# Designing a minibinder against an Edwardsiella prophage protein

The target is a putative tail component of a prophage from Edwardsiella, possibly a single domain of that protein.

Target sequence: MALVKGMDRLEAVLRDLSDKAVPAAVRRASRKVAEAAMLRAAERVASKEKLPIDKVKRRMRLYTPRGGIAAYSKITVYRSAMPVINRGSPQLILGPRGRGHTGWRGSVLTAGGRSYPGSFLVYIPKYRHWQIMHRTAAAIAAKQRLMIDATREDMSGVLTQAFEMEKDNILSEMEDELGKQLTSQLKREMKR

Starting binder sequence: DYKEDFKEFMEKLKKAKTPKEAAEALNEFIDKMMEREPPGEEAMELLKEAIKAAFRKMVELSQ

In silico complex, binder last:
């Protein structure tokens, strides 16, 4: 579940509009504004975090519930930790020891220009792709190699901030789009 | 005529003390518009202005 704070105020306004004349116009306006806000937020996160925009967009879903009255759009933001492989361009920066039977001491794996000490690449045949993984804390404590997990980063703060920066845009755009959509709907009804 | 209905709407909107009252003023204006002859461009522009004003008022009252 995710919360978009700018939508709380919009939700209150939309509920007060919903009782008589405008459910379709409100639904279409809120969908259009939400789609634009979602795209701009994704672009902001992708730019700031140097991520492919498609990987950011996959953490956002637009949901427009079906209903008779004031069905407004809702943006769900998935805040689970992101696999760091999604940053792209994994590279192993070799340590000073070079090649040898004792391995590459001091080497560091990078992705998207960030370093992940203790992480390594693993090919996953089932999905035909590589993953950046690390040994779990339990595996390290037990001196075992077989307990590994995907290396991930928290994205919740940057996602929340991106949508908070959209708050004033959402309200302004909803004002304008409600005018357009309600006018269009009423013009169509008057022609009947 | 639509200009008189718009003037009445703006007076009611000015007096509104809750978002619900602002929404009711807008719905009354829309109901009156729906009862008249098909509106021209000028009347539709008044409708756009009414919607913007009501939405702005409702946001102000929700703070």
């Amino acid at each position: 579940m995710a919360l978009v704070k700018g939508m709380d105020r919009l939700e209150a306004v939309l509920r007060d509009l919903s009782d008589k004349a405008v459910p379709a116009a409100v639904r279409r306006a809120s969908r259009k504004v939400a789609e634009a806000a979602m795209l701009r937020a994704a672009e902001r996160v992708a730019s700031k975090e140097k991520l492919p925009i498609d990987k950011v967009k996959r953490r956002m879903r637009l949901y427009t519930p079906r209903g008779g009255i004031a069905a407004y759009s809702k943006i769900t933001v998935y805040r689970s930790a992101m696999p760091v492989i999604n940053r792209g361009s994994p590279q192993l920066i070799l340590g000073p020891r070079g090649r040898g039977h004792t391995g590459w001491r001091g080497s560091v794996l990078t992705a998207g220009g960030r370093s992940y000490p203790g992480s390594f690449l693993v090919y996953i045949p089932k999905y035909r792709h590589w993953q950046i993984m690390h040994r779990t804390a339990a595996a390290i404590a037990a001196k075992q190699r077989l307990m590994i997990d995907a290396t991930r980063e928290d994205m919740s703060g940057v996602l929340t901030q991106a949508f908070e920066m959209e708050k004033d845009n959402i309200l302004s755009e909803m004002e304008d789009e409600l005018g357009k959509q309600l006018t269009s709907q009423l013009k169509r009804e008057m022609k009947r | 005529d639509y200009k008189e209905d718009f003037k009445e709407f703006m007076e009611k909107l000015k007096k509104a003390k809750t978002p619900k009252e602002a929404a009711e003023a807008l719905n009354e204006f829309i109901d009156k518009m729906m009862e008249r002859e098909p509106p021209g461009e000028e009347a539709m522009e008044l409708l756009k202005e009414a919607i913007k004003a009501a939405f702005r008022k409702m946001v102000e009252l929700s703070q």

All structures and binding effects described here come from computation, not from experiment.

## 1. Lys20Leu + Arg56Leu

In the binder, Lys20 on helix 2 grazes the target's Asp16, and Arg56 on helix 3 forms a salt bridge with the target's Glu175. What happens when both become leucine?

Prediction: The pair is deleterious, and the parent sequence stays. No reliable binding pose emerges. Leucine cannot pair with a carboxylate, so losing the salt bridge is a plausible cause, though this step does not separate the two mutations.

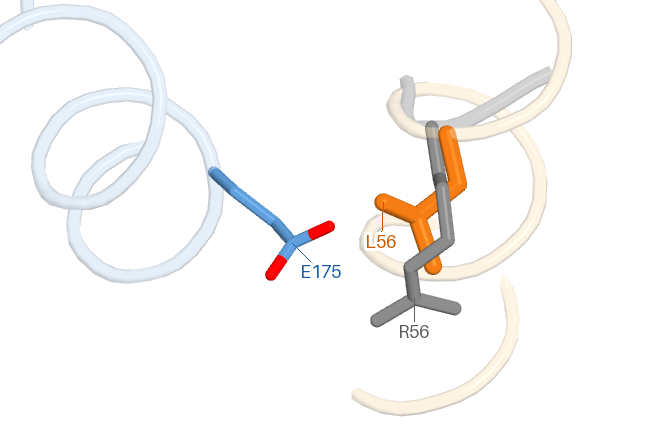
Arg56Leu beside the target's Glu175, overlaid on the parent's pose, with the old side chain gray, the new one orange and target residues blue. Each close-up shows one of several predicted models, with close polar atoms joined by dashes; the discussion ignores those that don't recur across predictions.

## 2. Met34Lys + Met58Val

Binder Met34, on helix 2, rests against the target's Met190, while Met58, on helix 3, contacts Val13 and Leu17. How does the design fare with lysine and valine there?

Prediction: This step is beneficial and supplies the new parent sequence. Lys34 still meets Met190, presumably through its aliphatic stem, and Val58 lies against Leu10. The binder shifts: Ala23 gains the target's Val13, Phe55 trades Val13 for Met7, Val59 reaches Leu171, and Asn27 leaves the target's Lys20. The shorter valine may permit a better seating, but either mutation could be responsible.

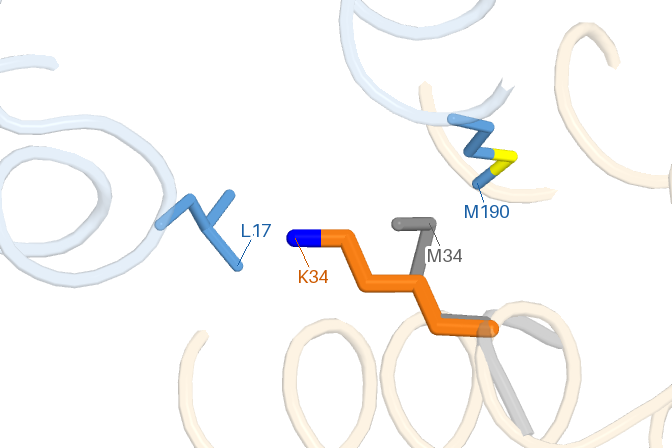
Met34Lys near the target's Leu17 and Met190, with the old binder overlaid on the new pose.

## 3. Lys52Gly

Lys52, on the binder's helix 3, lies against the target's Glu175 and forms a salt bridge with Asp176. What does glycine do here?

Prediction: The mutation is deleterious and is dropped. The binder's placement becomes uncertain. Glycine removes the positive charge facing this acidic patch and also tends to destabilize helices, so both effects may contribute.

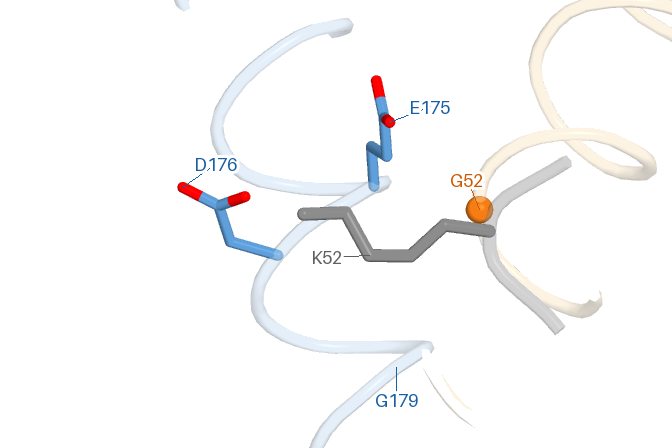
Lys52Gly with the target's Glu175, Asp176 and Gly179.

## 4. Leu26Tyr + Lys48Arg

Binder Leu26, on helix 2, touches the target's Leu14, and Lys48, on helix 3, sits over Gly179. What follows from introducing tyrosine and arginine?

Prediction: The combination is strongly deleterious, leaving the parent sequence in place. No dependable pose is found. Arginine preserves the charge at 48, whereas tyrosine brings a bulky ring and a hydroxyl to a nonpolar contact, making it the likelier culprit.

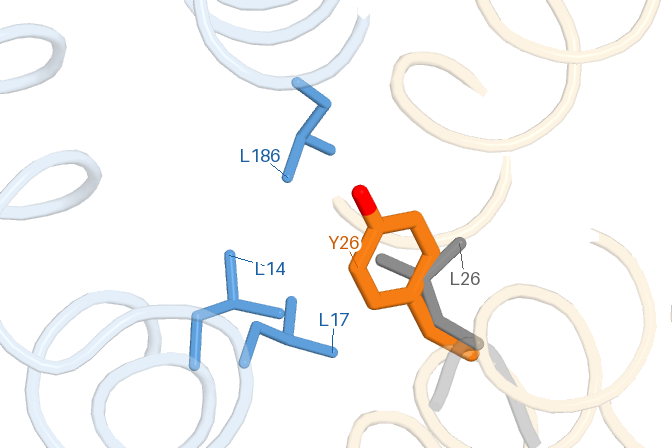
Leu26Tyr overlaid on the parent's pose, with the target's Leu14, Leu17 and Leu186.

## 5. Leu26Trp + Ile51Tyr

Binder Leu26 contacts the target's Leu14, while Ile51, on helix 3, nestles against Leu178, Gly179 and Leu182. How do aromatic residues fare at both positions?

Prediction: A strongly deleterious effect is expected, so neither is kept. The complex has no well-defined arrangement. These sites may lack room for large, rigid rings, although one poor fit could account for the whole result.

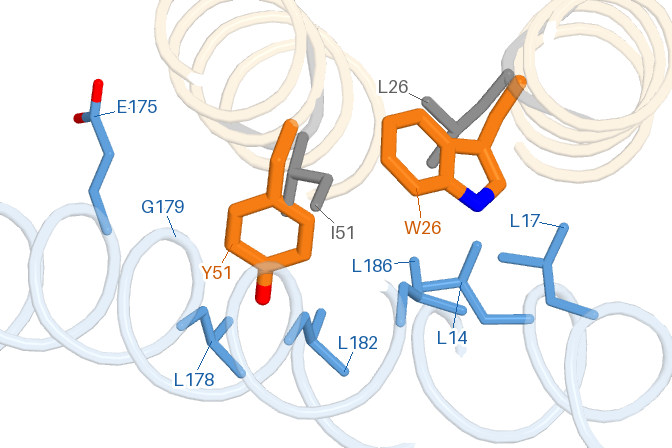
Leu26Trp + Ile51Tyr overlaid on the parent's pose, with target residues including Leu14, Leu178, Gly179 and Leu182.

## 6. Pro19Ser + Lys48Arg

Pro19, on the binder's helix 2, contacts the target's Arg9, and Lys48 covers Gly179. What is the effect of serine and arginine together?

Prediction: The pair proves beneficial and enters the parent sequence. Ser19 keeps the Arg9 contact, while Arg48 extends across Gly179 and Lys180, despite the nearby like charge. Broader packing by arginine or a less constrained backbone at 19 might explain the gain. Since Arg48 is accommodated here, Leu26Tyr looks more clearly like the problem in step 4.

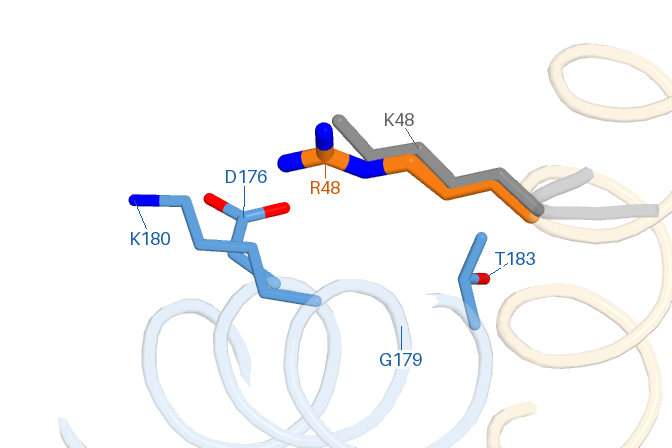
Lys48Arg with the target's Asp176, Gly179, Lys180 and Thr183.

## 7. Arg48Gln + Arg56His

Binder Arg48 lies along the target's Gly179 and Lys180, and Arg56 both contacts Glu175 and pairs with its charge. What if they become glutamine and histidine?

Prediction: This step is strongly deleterious and is discarded. The binder has no convincing position on the target. Any relief of repulsion from Lys180 appears outweighed, perhaps because the shorter, mostly neutral histidine cannot sustain the salt bridge. That would agree with step 1, although both steps include a second mutation.

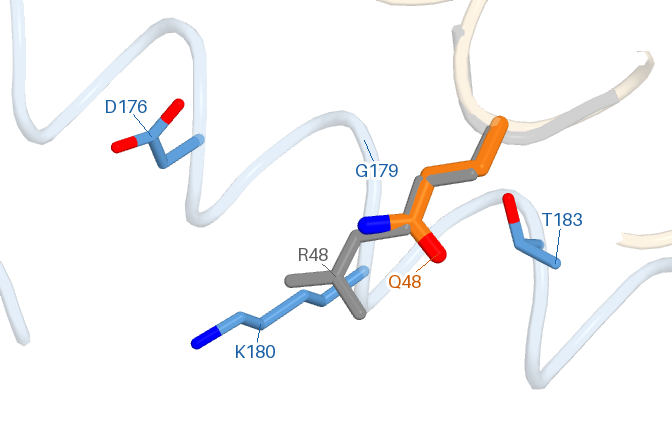
Arg48Gln with the target's Asp176, Gly179, Lys180 and Thr183.

## 8. Asn27Lys + Arg48Met

Asn27, on the binder's helix 2, now touches the target's Leu17, while Arg48 spans Gly179 and Lys180. How do lysine and methionine compare?

Prediction: Together they are strongly deleterious, and the parent sequence is retained. Lys27 contacts Val13 and forms a salt bridge with Asp16, and Met48 meets Leu182 and Thr183. In the shifted pose, helix 2 gains contacts with Arg9 and Val13, but binder Lys34, Met44 and Leu47 lose Met190, Lys187 and Thr183, respectively. The new salt bridge apparently cannot make up for loosening that end of the interface.

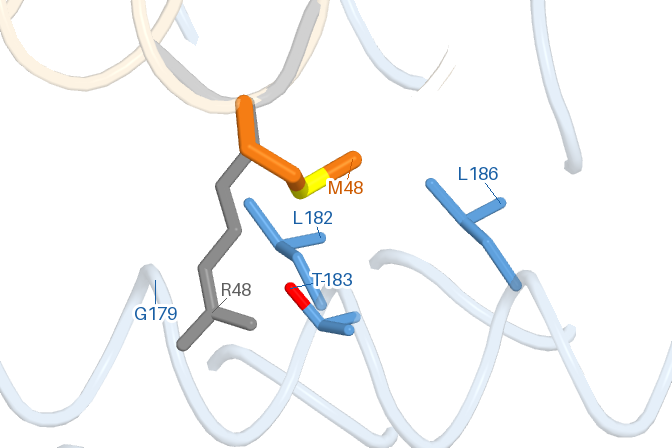
Arg48Met near the target's Gly179, Leu182, Thr183 and Leu186, with the old binder overlaid on the new pose.

## 9. Ile51Phe

Binder Ile51 fits against the target's Leu178, Gly179 and Leu182. What does phenylalanine alone do at this site?

Prediction: The mutation is strongly deleterious and is not kept. No trustworthy pose remains. Phenylalanine is hydrophobic too, so shape is the probable issue: the hollow beside Gly179 seems to suit isoleucine better than a ring, consistent with the tyrosine in step 5.

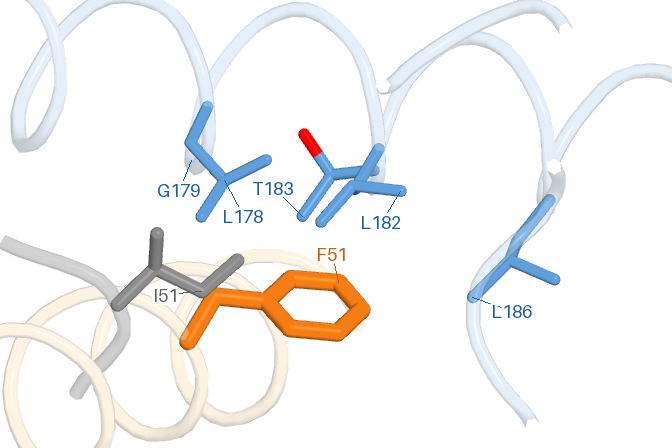
Ile51Phe with the target's Leu178, Gly179, Leu182, Thr183 and Leu186.

## 10. Ala23Ser + Leu47Ser

Binder Ala23, on helix 2, touches the target's Val13, and Leu47, on helix 3, contacts Thr183 and Leu186. What comes of placing serine at both?

Prediction: The result is strongly deleterious, so the parent sequence stands. Ser23 forms a hydrogen bond to the backbone of Asp16, but Ser47 only brushes Leu182 and Leu186. As the pose moves, binder Met44 gains Leu186, while Ile51 loses Gly179 and Val59 loses Leu171. The hydrogen bond is probably a poor exchange for the lost nonpolar packing.

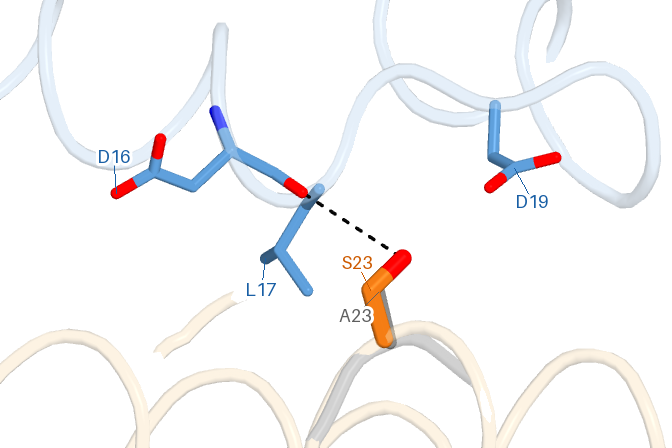
Ala23Ser near the target's Asp16, Leu17 and Asp19, with the old binder overlaid on the new pose.

## 11. Lys20Phe + Glu24Ala

Lys20 and Glu24, on the binder's helix 2, each just skim the target's Val13. What happens when both turn nonpolar?

Prediction: The pair is about neutral and is not carried forward. Neither new residue holds a lasting contact with the target, which suggests that these positions are peripheral. This tolerance at 20 also points toward Arg56Leu as the costlier mutation in step 1.

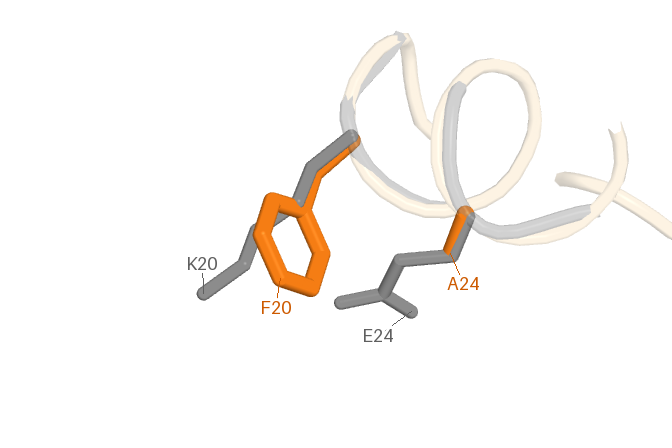
Lys20Phe + Glu24Ala, with the old binder overlaid on the new pose and no target residue near enough to draw.

## 12. Glu41Asp

Glu41, on the binder's helix 3, has no persistent contact with the target. What is the effect of shortening it to aspartate?

Prediction: The effect is essentially neutral, and the parent sequence keeps Glu41. Asp41 lightly touches the target's Lys187, and binder Arg48 picks up Thr183. Preserving the charge at the edge of the interface probably changes too little to matter.

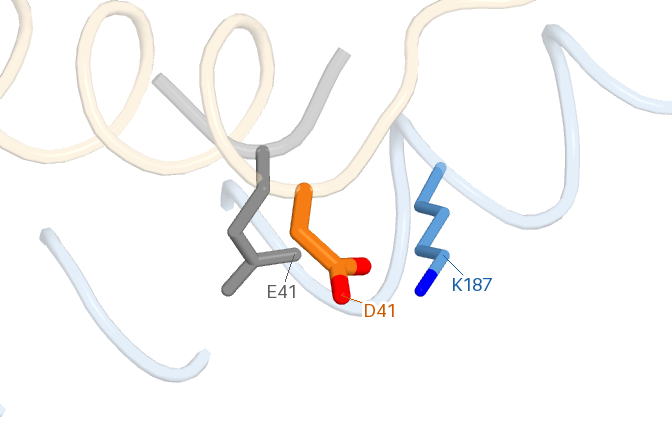
Glu41Asp beside the target's Lys187.

## 13. Lys34Glu + Val59Met

In the current parent sequence, Lys34 contacts the target's Met190 and forms a salt bridge with Glu189, while Val59, on helix 3, rests on Leu171. How do glutamate and methionine fare?

Prediction: They are strongly deleterious as a pair, and both are dropped. The binding pose is left unresolved. Glu34 would turn attraction to Glu189 into repulsion, and the longer Met59 might crowd its site; their shares cannot be separated.

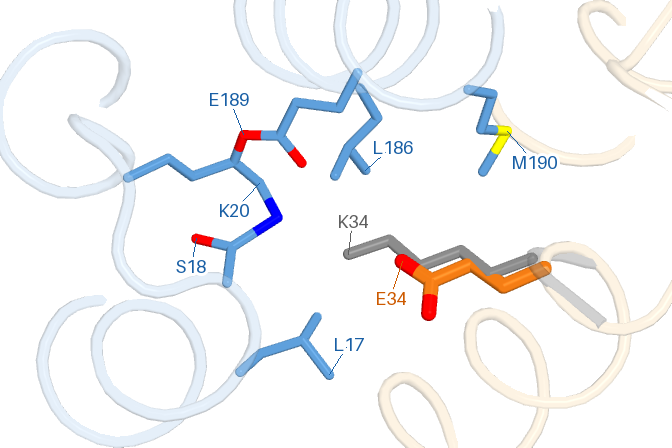
Lys34Glu overlaid on the parent's pose, with target residues including Leu186, Glu189 and Met190.

## 14. Asn27Leu

The binder's polar Asn27 lies against the target's Leu17. What does leucine do in its place?

Prediction: This mutation is beneficial and joins the parent sequence. Leu27 contacts Val13, Leu14 and Leu17, and farther away binder Ser62 reaches the target's Lys5. Leucine likely covers this hydrophobic helix face without the cost of burying an amide.

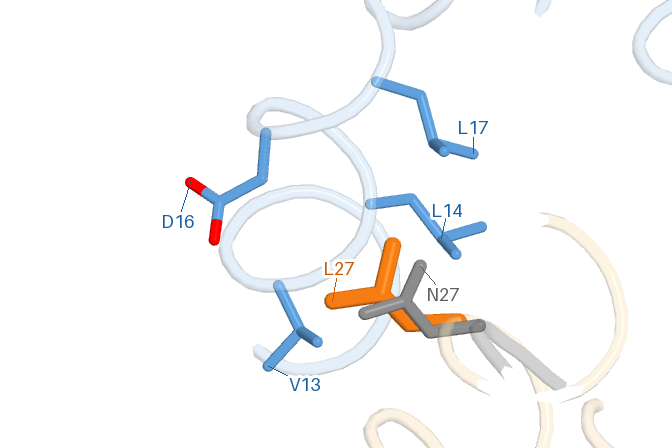
Asn27Leu with the target's Val13, Leu14, Asp16 and Leu17.

## 15. Val59Ile

Binder Val59 sits against the target's Leu171. What difference does isoleucine's extra carbon make?

Prediction: It is strongly deleterious, so Val59 stays. Ile59 contacts Val4 instead of Leu171, and binder Arg48 loses Lys180. A tight size limit would fit both this and the methionine in step 13, but the contacts do not fully explain so large an effect.

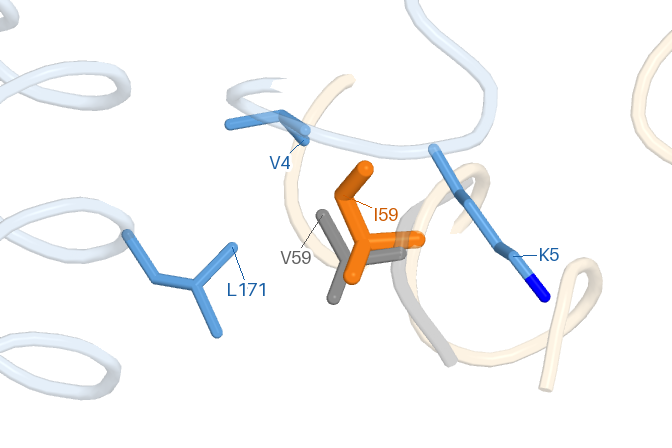
Val59Ile with the target's Val4, Lys5 and Leu171.

## 16. Leu27Gly

Binder Leu27 covers the target's Val13, Leu14 and Leu17. What happens without its side chain?

Prediction: The mutation is strongly deleterious and is rejected. Gly27 scarcely reaches Val13. Other binder contacts rearrange: Ser19 loses Arg9, Ala23 moves from Leu10 to Arg9, Leu26 gains Leu10, and Lys34 trades Met190 for Leu17. Glycine probably leaves the hydrophobic patch poorly covered and may also weaken helix 2.

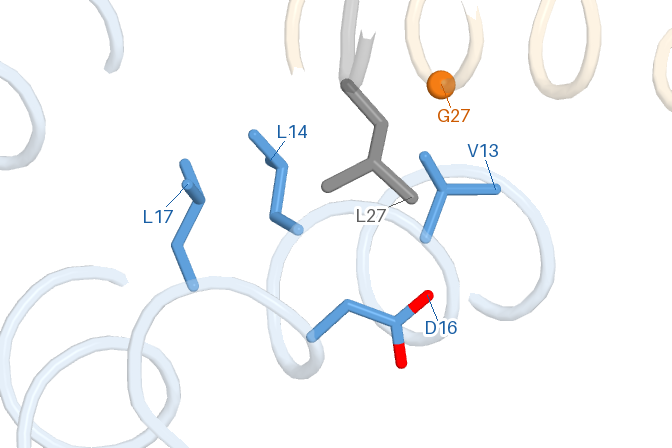
Leu27Gly with the target's Val13, Leu14, Asp16 and Leu17.

## The resulting design

The best design is the one from step 14, carrying Pro19Ser + Asn27Leu + Met34Lys + Lys48Arg + Met58Val. It is predicted to be far better than the starting binder, with a confidently modelled interface.

Final sequence: DYKEDFKEFMEKLKKAKTSKEAAEALLEFIDKMKEREPPGEEAMELLREAIKAAFRKVVELSQ

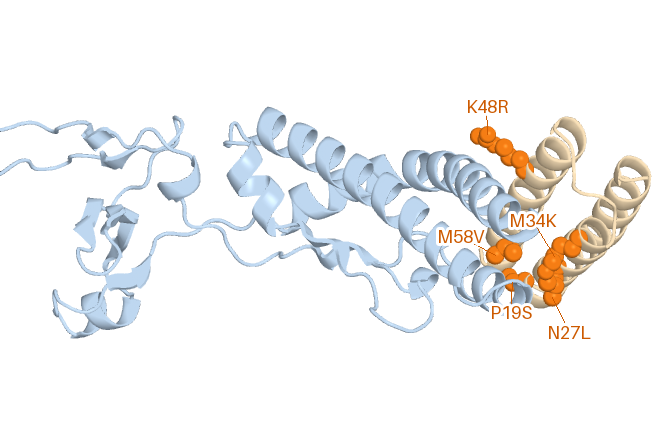
The whole final complex, with the target pale blue, the binder pale orange and side chains that differ from the start as orange spheres.

## What the target wants from a binder

The predictions favor aliphatic side chains against the target's two helical stretches. On binder helix 2, Ala23, Leu26, Leu27 and Ile30 cover the target's Leu10, Val13, Leu14 and Leu17, and leucine at 27 is the one gain traced to a single mutation. On helix 3, Leu47 and Ile51 meet the face running from Leu178 to Leu186, and Val59 meets Leu171. Binder Phe55, never mutated, contacts both Met7 and the Met174 to Leu178 region.

Long, positive side chains are favored alongside this core: Lys52 and Arg56 pair with the target's Asp176 and Glu175, Arg48 lies over Gly179 and Lys180, and Lys34 rests on Met190. Binder positions 20, 24 and 41 appear more permissive.

The predictions argue most directly against an aromatic ring at 51, enlarging Val59, and glycine at 27 or 52. Paired mutations also suggest avoiding aromatics at 26, serine at 47, an acid at 34, and loss of the positive charge at 48 or 56.